Changes to a minibinder against an Erysipelotrichales abasic site processing protein

Target, the abasic site processing protein (possibly a single domain of it): MCGRYFLELKALMELEKCVDYEFERELLIAKDYYPGNEVPIIVSYDNRLDLKRARWGFKTFDNKLIINARSETLLEKVMFKNEVLNHRCIIPVSGFYEWDQHKHKFKFIDEENRIMLLAGIYRVVENQIEMTIITTLANESMKQIHQRMPLIITNEQMNSWLSKDNFKSILRIKPQPIKISSGVLQVSLF

Starting binder, 65 residues: MPGLPTLETEEDYEKFRALVRELRARGIPVIPLLDGDDDDAIAFLFYEDDGEPYFVRVKKEFLDR

Folding the sequences together gives this model.
Amino acid sequence: MCGRYFLELKALMELEKCVDYEFERELLIAKDYYPGNEVPIIVSYDNRLDLKRARWGFKTFDNKLIINARSETLLEKVMFKNEVLNHRCIIPVSGFYEWDQHKHKFKFIDEENRIMLLAGIYRVVENQIEMTIITTLANESMKQIHQRMPLIITNEQMNSWLSKDNFKSILRIKPQPIKISSGVLQVSLF
Amino acid sequence: MPGLPTLETEEDYEKFRALVRELRARGIPVIPLLDGDDDDAIAFLFYEDDGEPYFVRVKKEFLDR
Repeated sequence: MCGRYFLELKALMELEKCVDYEFERELLIAKDYYPGNEVPIIVSYDNRLDLKRARWGFKTFDNKLIINARSETLLEKVMFKNEVLNHRCIIPVSGFYEWDQHKHKFKFIDEENRIMLLAGIYRVVENQIEMTIITTLANESMKQIHQRMPLIITNEQMNSWLSKDNFKSILRIKPQPIKISSGVLQVSLF
Repeated sequence: MPGLPTLETEEDYEKFRALVRELRARGIPVIPLLDGDDDDAIAFLFYEDDGEPYFVRVKKEFLDR
């Protein structure tokens, strides 16, 4: 389960070059992001890229958060089908965290320290944009750590992902290689 | 602190229940997280006093009791 990512200042500067609209600076804060946080997402509006504020997690009626959706089943699940057909988005991140079975925390980044683009879906409930991150099977960079990874897309795949005619092929990709930035350790020393 | 492990035993689940009661008594919400599929476990999120998130996975078989 992908449940934590971060943005750094360098990635914020890259993001400014990718979107067609001027955006609110308070959307772009260099920090760690967690489920339930307000986060920046990229959507296609009028054939242009726009940056929106969204809450991470589909909130259920019993106060649970759906923070991930599996690429393998999205088109078959009633909960996700409409959103993957109509409300695709991109979550820009500098990297993300994942834990192995031994509670070791790992930080994953792009091999060239560039911004990463995570595929997602969103919905609007009472004027609130909610999003969930799409996951897929871990690739060779990550499968020794965890079985699942975010569905990471390339800049060249953005238009296909956001296009109503071409997004299905993106659901089946094997994400690009990523690297471990640092061997982040167990912090519970006491 | 790293997140708690996936709870595999009844004993581990009872410790988790005690932790949830303590957190709620301190006004700290414990938020169930789903991955949107029919997984056999649910992750729970809570924040420590320093703002760090912790995740615990609990098998559904322990929640249905």

The site combined a strand edge, target K64 to N68, with the neighboring target R70 and a patch around target M1, R4, Y34 and P35. Binder strand 2 paired with that edge through the backbone of P32 and L34, and the following loop carried acidic residues toward target R70 and K77. All structures and binding outcomes here were computed from modeled complexes, not measured. Residues belong to the binder unless labeled as the target's.

Step 1. The predicted consequence of D37N was preserved binding, so the starting design remained the current lead. Loop residue D37 had rested against target R70, forming a salt bridge with it and a hydrogen bond to target T73. Asparagine keeps the size and polarity without the charge, which suggested that the charge was dispensable, although the variant's pose was uncertain.

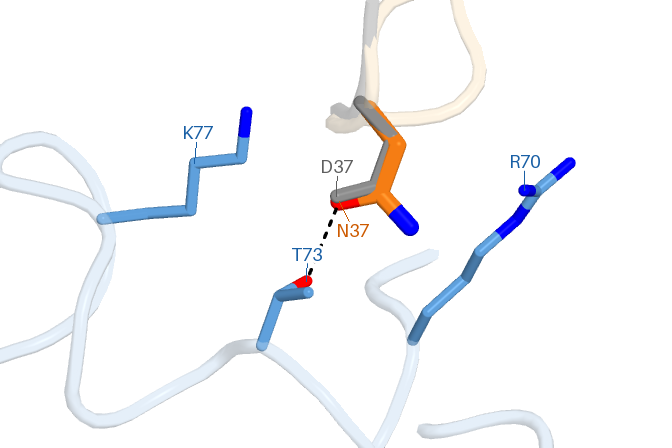
D37N near target R70, T73 and K77, with the old side chain gray, the new one orange and target residues blue. Each close-up shows one of several predicted models, with close polar atoms joined by dashes; a bond that most other predictions lack is treated as absent in the text.

Step 2. With I31D applied, predicted binding was reduced. I31, on strand 2, had packed against target L65. The variant could not be placed reliably, but a carboxylate would be a poor partner for leucine and costly to shield from water.

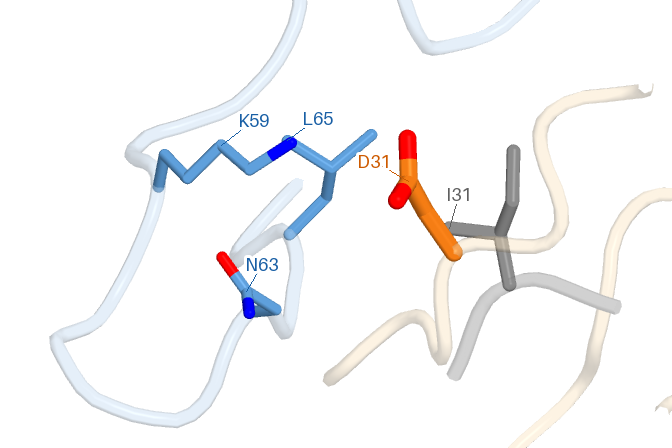
I31D with target K59, N63 and L65.

Step 3. I42F seemed to leave modeled affinity intact and was not kept. I42, on strand 3, had only grazed target K64, and the larger ring found no lasting partner.

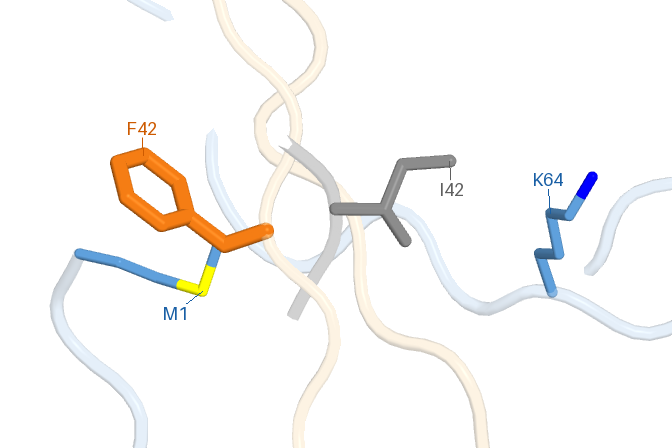
I42F with target M1 and K64.

Step 4. The D37A variant was predicted to bind less strongly than the current lead. Its pose was unresolved, but alanine can make neither the salt bridge to target R70 nor the side-chain hydrogen bond to target T73. Since asparagine had been tolerated, polarity or size probably mattered more here than charge.

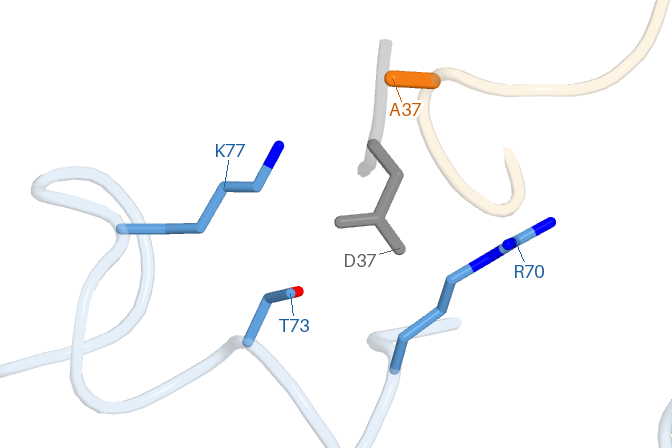
D37A with target R70, T73 and K77.

Step 5. Introducing P32F/D35L/F55S decreased predicted affinity. P32 had lain against target K64 within the strand pairing, D35 had formed a salt bridge with target R70, and F55 on strand 4 had brushed target G3. With no dependable pose, the loss could not be assigned among the bulkier strand residue, the missing charge and the missing ring.

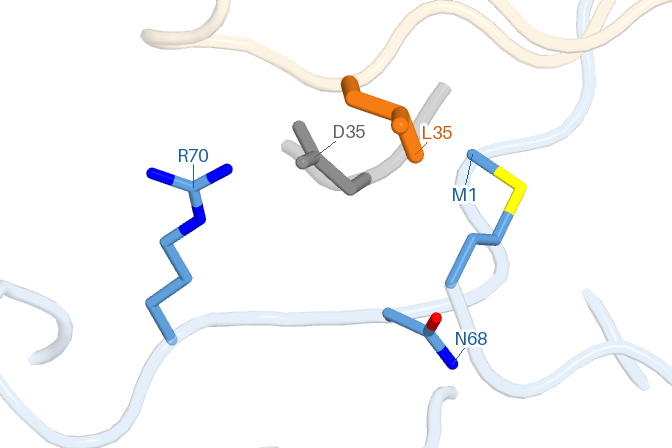
D35L with target M1, N68 and R70, the variant laid onto the earlier design's pose.

Step 6. L33H tended to worsen binding in the predictions. L33 had reached from strand 2 into a nonpolar cluster of target M1, P35, L65 and I67. The new pose was doubtful, but a polar imidazole would likely find little there to satisfy its nitrogens.

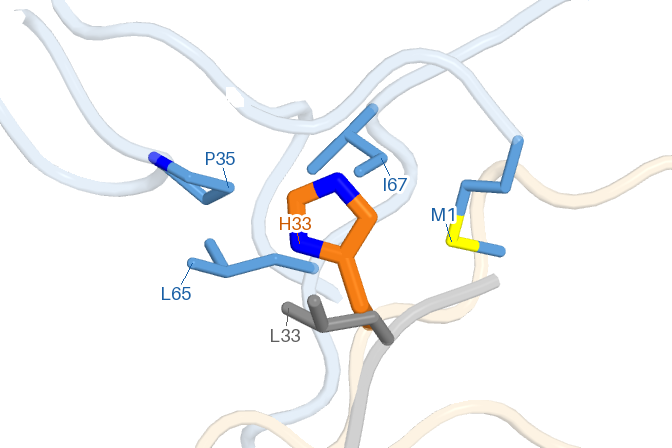
L33H with target M1, P35, L65 and I67, the variant laid onto the earlier design's pose.

Step 7. The computed consequence of P5T was essentially unchanged binding. On strand 1, threonine kept proline's packing against target K103 and added a hydrogen bond to it, while A43 lost contact with target M1. A bond to a flexible lysine may be worth little when water can do the same job.

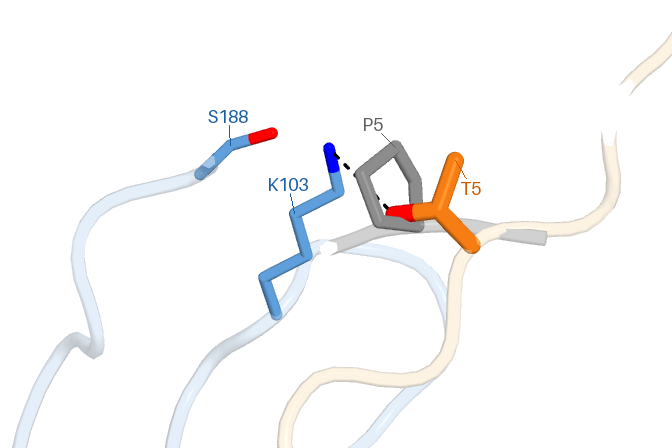
P5T with target K103 and S188.

Step 8. With D35G applied, predicted binding was maintained. The salt bridge to target R70 disappeared and the pose shifted. G36 lost its backbone bond to target N68, D37 traded packing on target R70 and its bond to target T73 for contact with target R148, and Y47 gained hydrogen bonds to target P35 and N37. The D35 side chain appeared replaceable, perhaps because other contacts compensated.

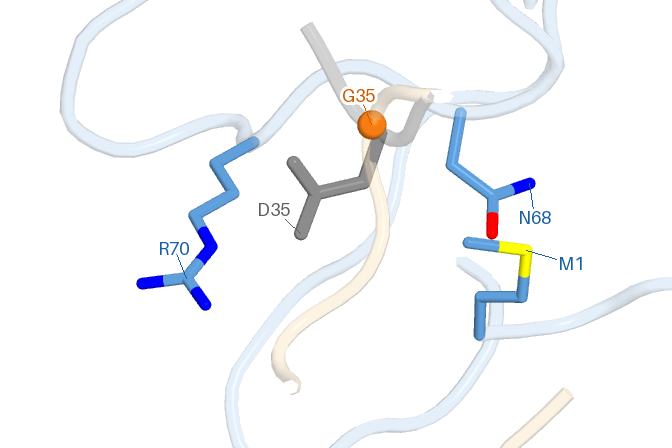
D35G with target M1, N68 and R70.

Step 9. E10D seemed to have no real effect on predicted affinity, and the starting design still led. Neither acid at this helix position held a contact with the target. Elsewhere, binder M1 gained a backbone bond to target M1, Y47 left target Y34 and E52 lost its salt bridge to target R4, shifts with no evident link to the change.

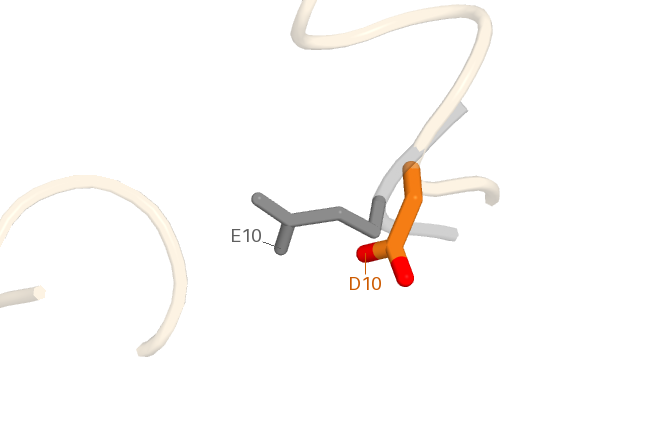
E10D, with no target residue close enough to be drawn.

Step 10. The G36A variant was predicted to bind far more strongly and became the current lead. Glycine, in the loop after strand 2, had offered only a backbone hydrogen bond to target N68. Alanine packed against that residue and made backbone bonds to both it and target R70. D35 exchanged its salt bridge for a hydrogen bond to target N68, D37 shifted its packing from target R70 to target T135, and P5 left target K103. The methyl group probably filled a small space while restricting the loop to a shape that suited the target.

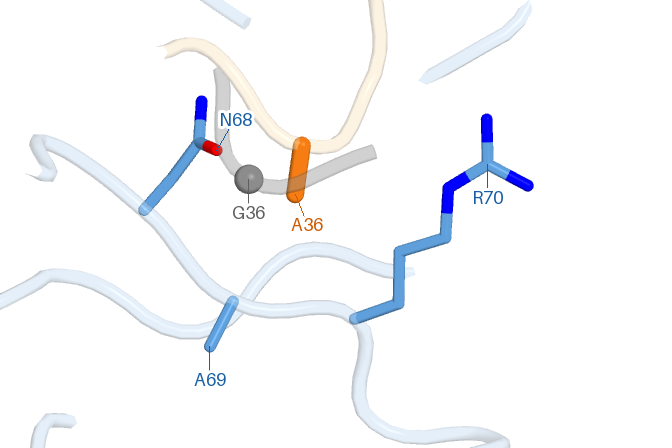
G36A with target N68, A69 and R70, the old binder laid onto the new pose.

Step 11. Introducing L33F/D35T/V56S sharply decreased predicted affinity. In the current lead, L33 lay against target P35, L65 and I67, D35 bonded to target N68, and V56 on strand 4 touched target F190. No trustworthy pose emerged. Phenylalanine may have crowded the nonpolar cluster, but the other two changes could equally have contributed.

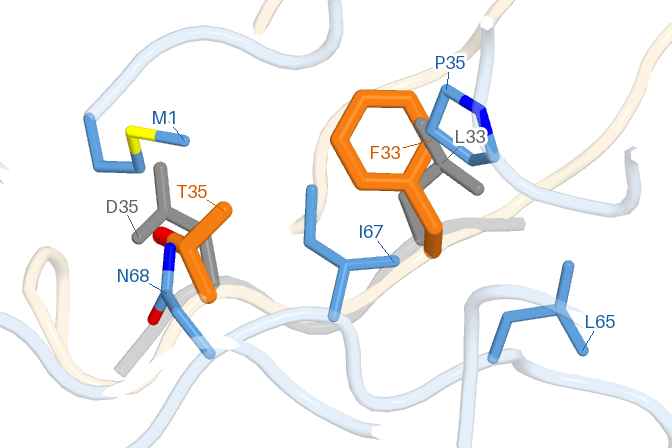
L33F and D35T with target M1, P35, L65, I67 and N68.

Step 12. P5A improved predicted binding and was carried forward alongside G36A. P5 had by then been resting on target S188, whereas alanine made no persistent contact. D35 gained packing on target M1, and P2 lost it on target H146. These contacts did not explain the gain.

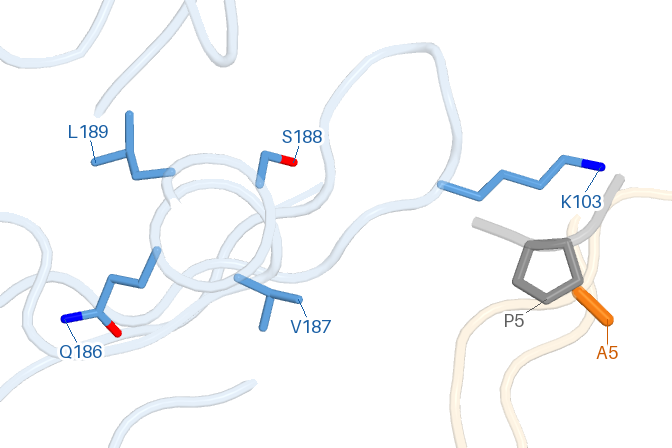
P5A with target K103 and Q186 to L189.

Step 13. The predicted consequence of A36S/L45V/E52D was greatly weakened binding. S36 added hydrogen bonds but lost alanine's packing on target R70. On strand 3, the shorter V45 no longer reached target P35. On strand 4, where E52 had been nearly free, D52 bonded to target R4 and Y34 but came close to the like charge of target D32. L4 also left target W99. Lost packing and repulsion may have outweighed the new polar bonds, though no single change was isolated.

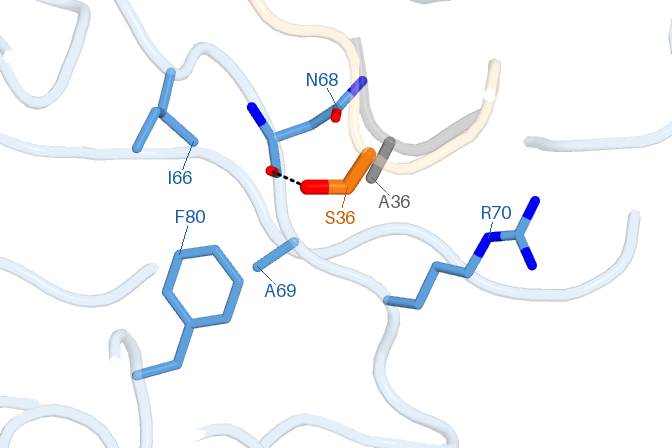
A36S with target I66, N68, A69, R70 and F80.

Step 14. With I31V/P53K/F55N applied, predicted binding was much reduced. V31 still touched target L65, but the binder adopted a different pose. Position 53 left target Y34, its lysine reaching target E98 and W99 instead. F55 had covered target M1, G3, Y34 and P35, while asparagine merely skimmed target M1. Losing this strand 4 packing was a plausible cause, and a new salt bridge to target E98 did not make up for it.

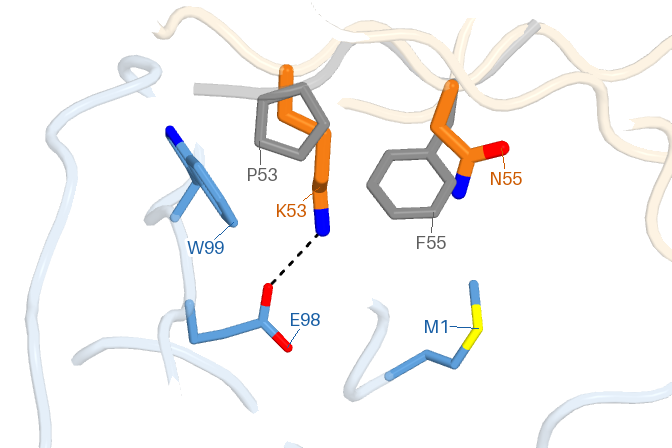
P53K and F55N with target M1, E98 and W99, the old binder laid onto the new pose.

Step 15. K15R/A36G/F55W seemed to diminish modeled affinity severely. R15 reached from the helix to target F190, but glycine gave up alanine's packing on target N68, A69 and R70, and W55 retained only target G3 of phenylalanine's partners. L4 again left target W99. Undoing G36A was a likely contributor given step 10, and tryptophan may also have been too large.

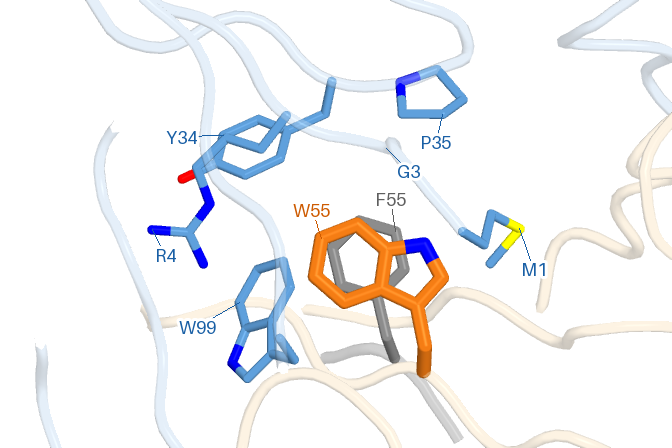
F55W with target M1, G3, R4, Y34, P35 and W99.

Step 16. The L4F variant was predicted to bind less strongly than the current lead. Both leucine and phenylalanine packed from strand 1 against target W99, so the ring brought no new partner, and the contacts left the loss unexplained.

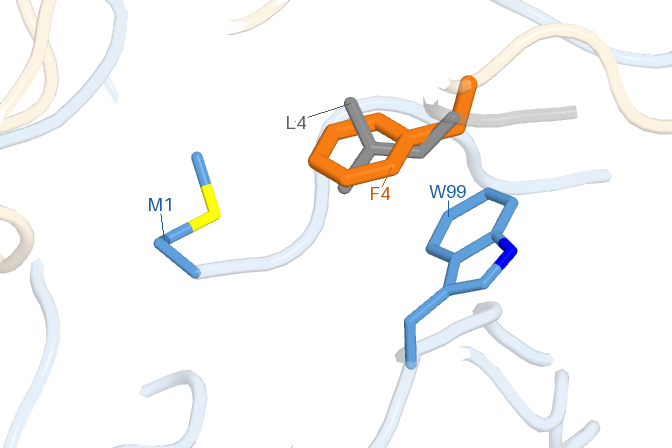
L4F with target M1 and W99.

Step 17. Introducing A43P greatly decreased predicted affinity. A43 had packed against target M1 from strand 3. The variant's placement was unreliable, but proline lacks an amide hydrogen and constrains the backbone, so it may have distorted the binder's sheet.

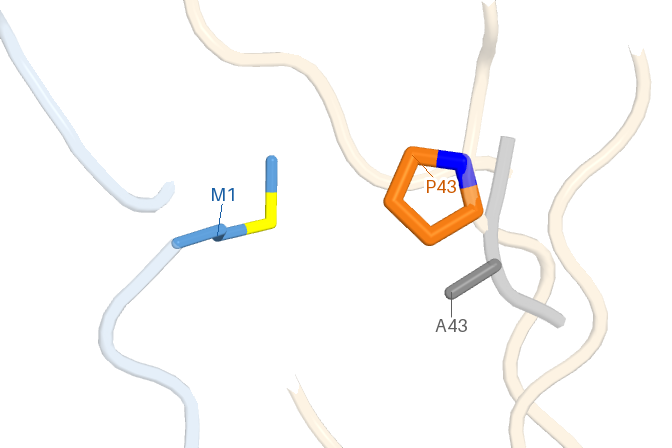
A43P with target M1.

Step 18. G3E/L4F/Y47H improved predicted binding and became the current lead. Where G3 had hardly met target W99, glutamate packed against it and formed salt bridges with target R4 and K105. F4 touched target W99 and K103, while H47, like the tyrosine before it, remained marginal. T6 gained a hydrogen bond to target K103 and I42 settled on target K64, although F55 left target Y34 and P35. As L4F alone had been unfavorable, the gain apparently depended on its companions. An acid between basic residues was the most plausible source, but G3E was not tested alone.

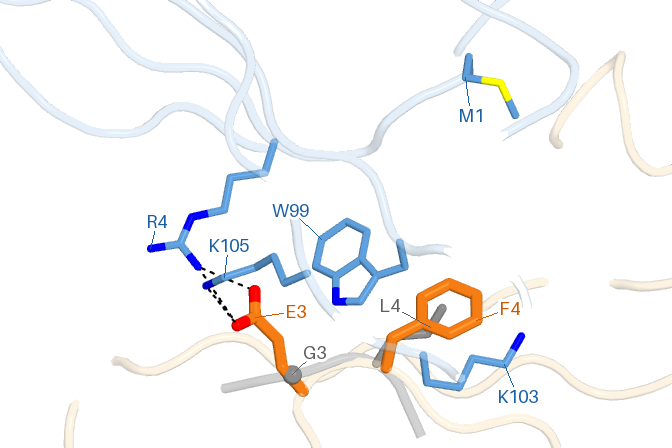
L4F and G3E with target M1, R4, W99, K103 and K105.

The best design overall carried G3E/L4F/P5A/G36A/Y47H. It had a confidently modeled interface and was predicted to bind far better than the start.

Final binder: MPEFATLETEEDYEKFRALVRELRARGIPVIPLLDADDDDAIAFLFHEDDGEPYFVRVKKEFLDR

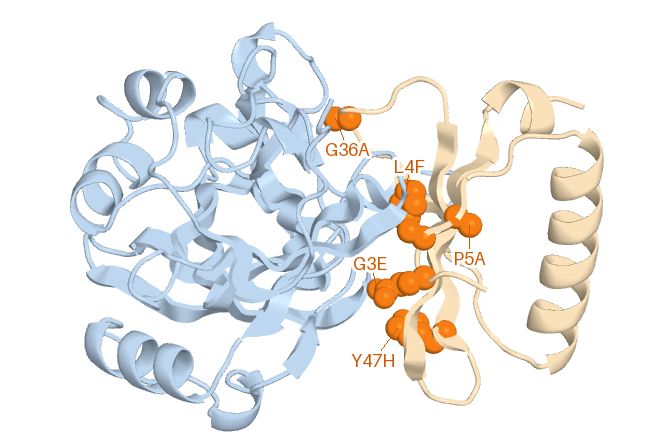
The final complex, with the target pale blue, the binder pale orange and side chains that differ from the start as orange spheres.

For this target, the predictions favored a strand paired with target L65 and I67 through the backbone of positions 32 and 34, with aliphatic side chains at 31 and 33 against the nonpolar surface. In the next loop they favored alanine at 36, against target N68 and A69, and a polar residue at 37, where the final aspartate met target R70, T135 and R148. L45, P53 and F55 covered target P35, Y34 and G3, though they were changed only in combinations. Near the N terminus, the favored design had alanine at 5 and combined an acid at 3, facing target R4 and K105, with phenylalanine at 4 against target W99.

The predictions argued against charged or polar residues at 31 and 33, glycine at 36, alanine at 37, proline at 43 and L4F on its own. Extra polar bonds did not rescue variants that gave up close packing.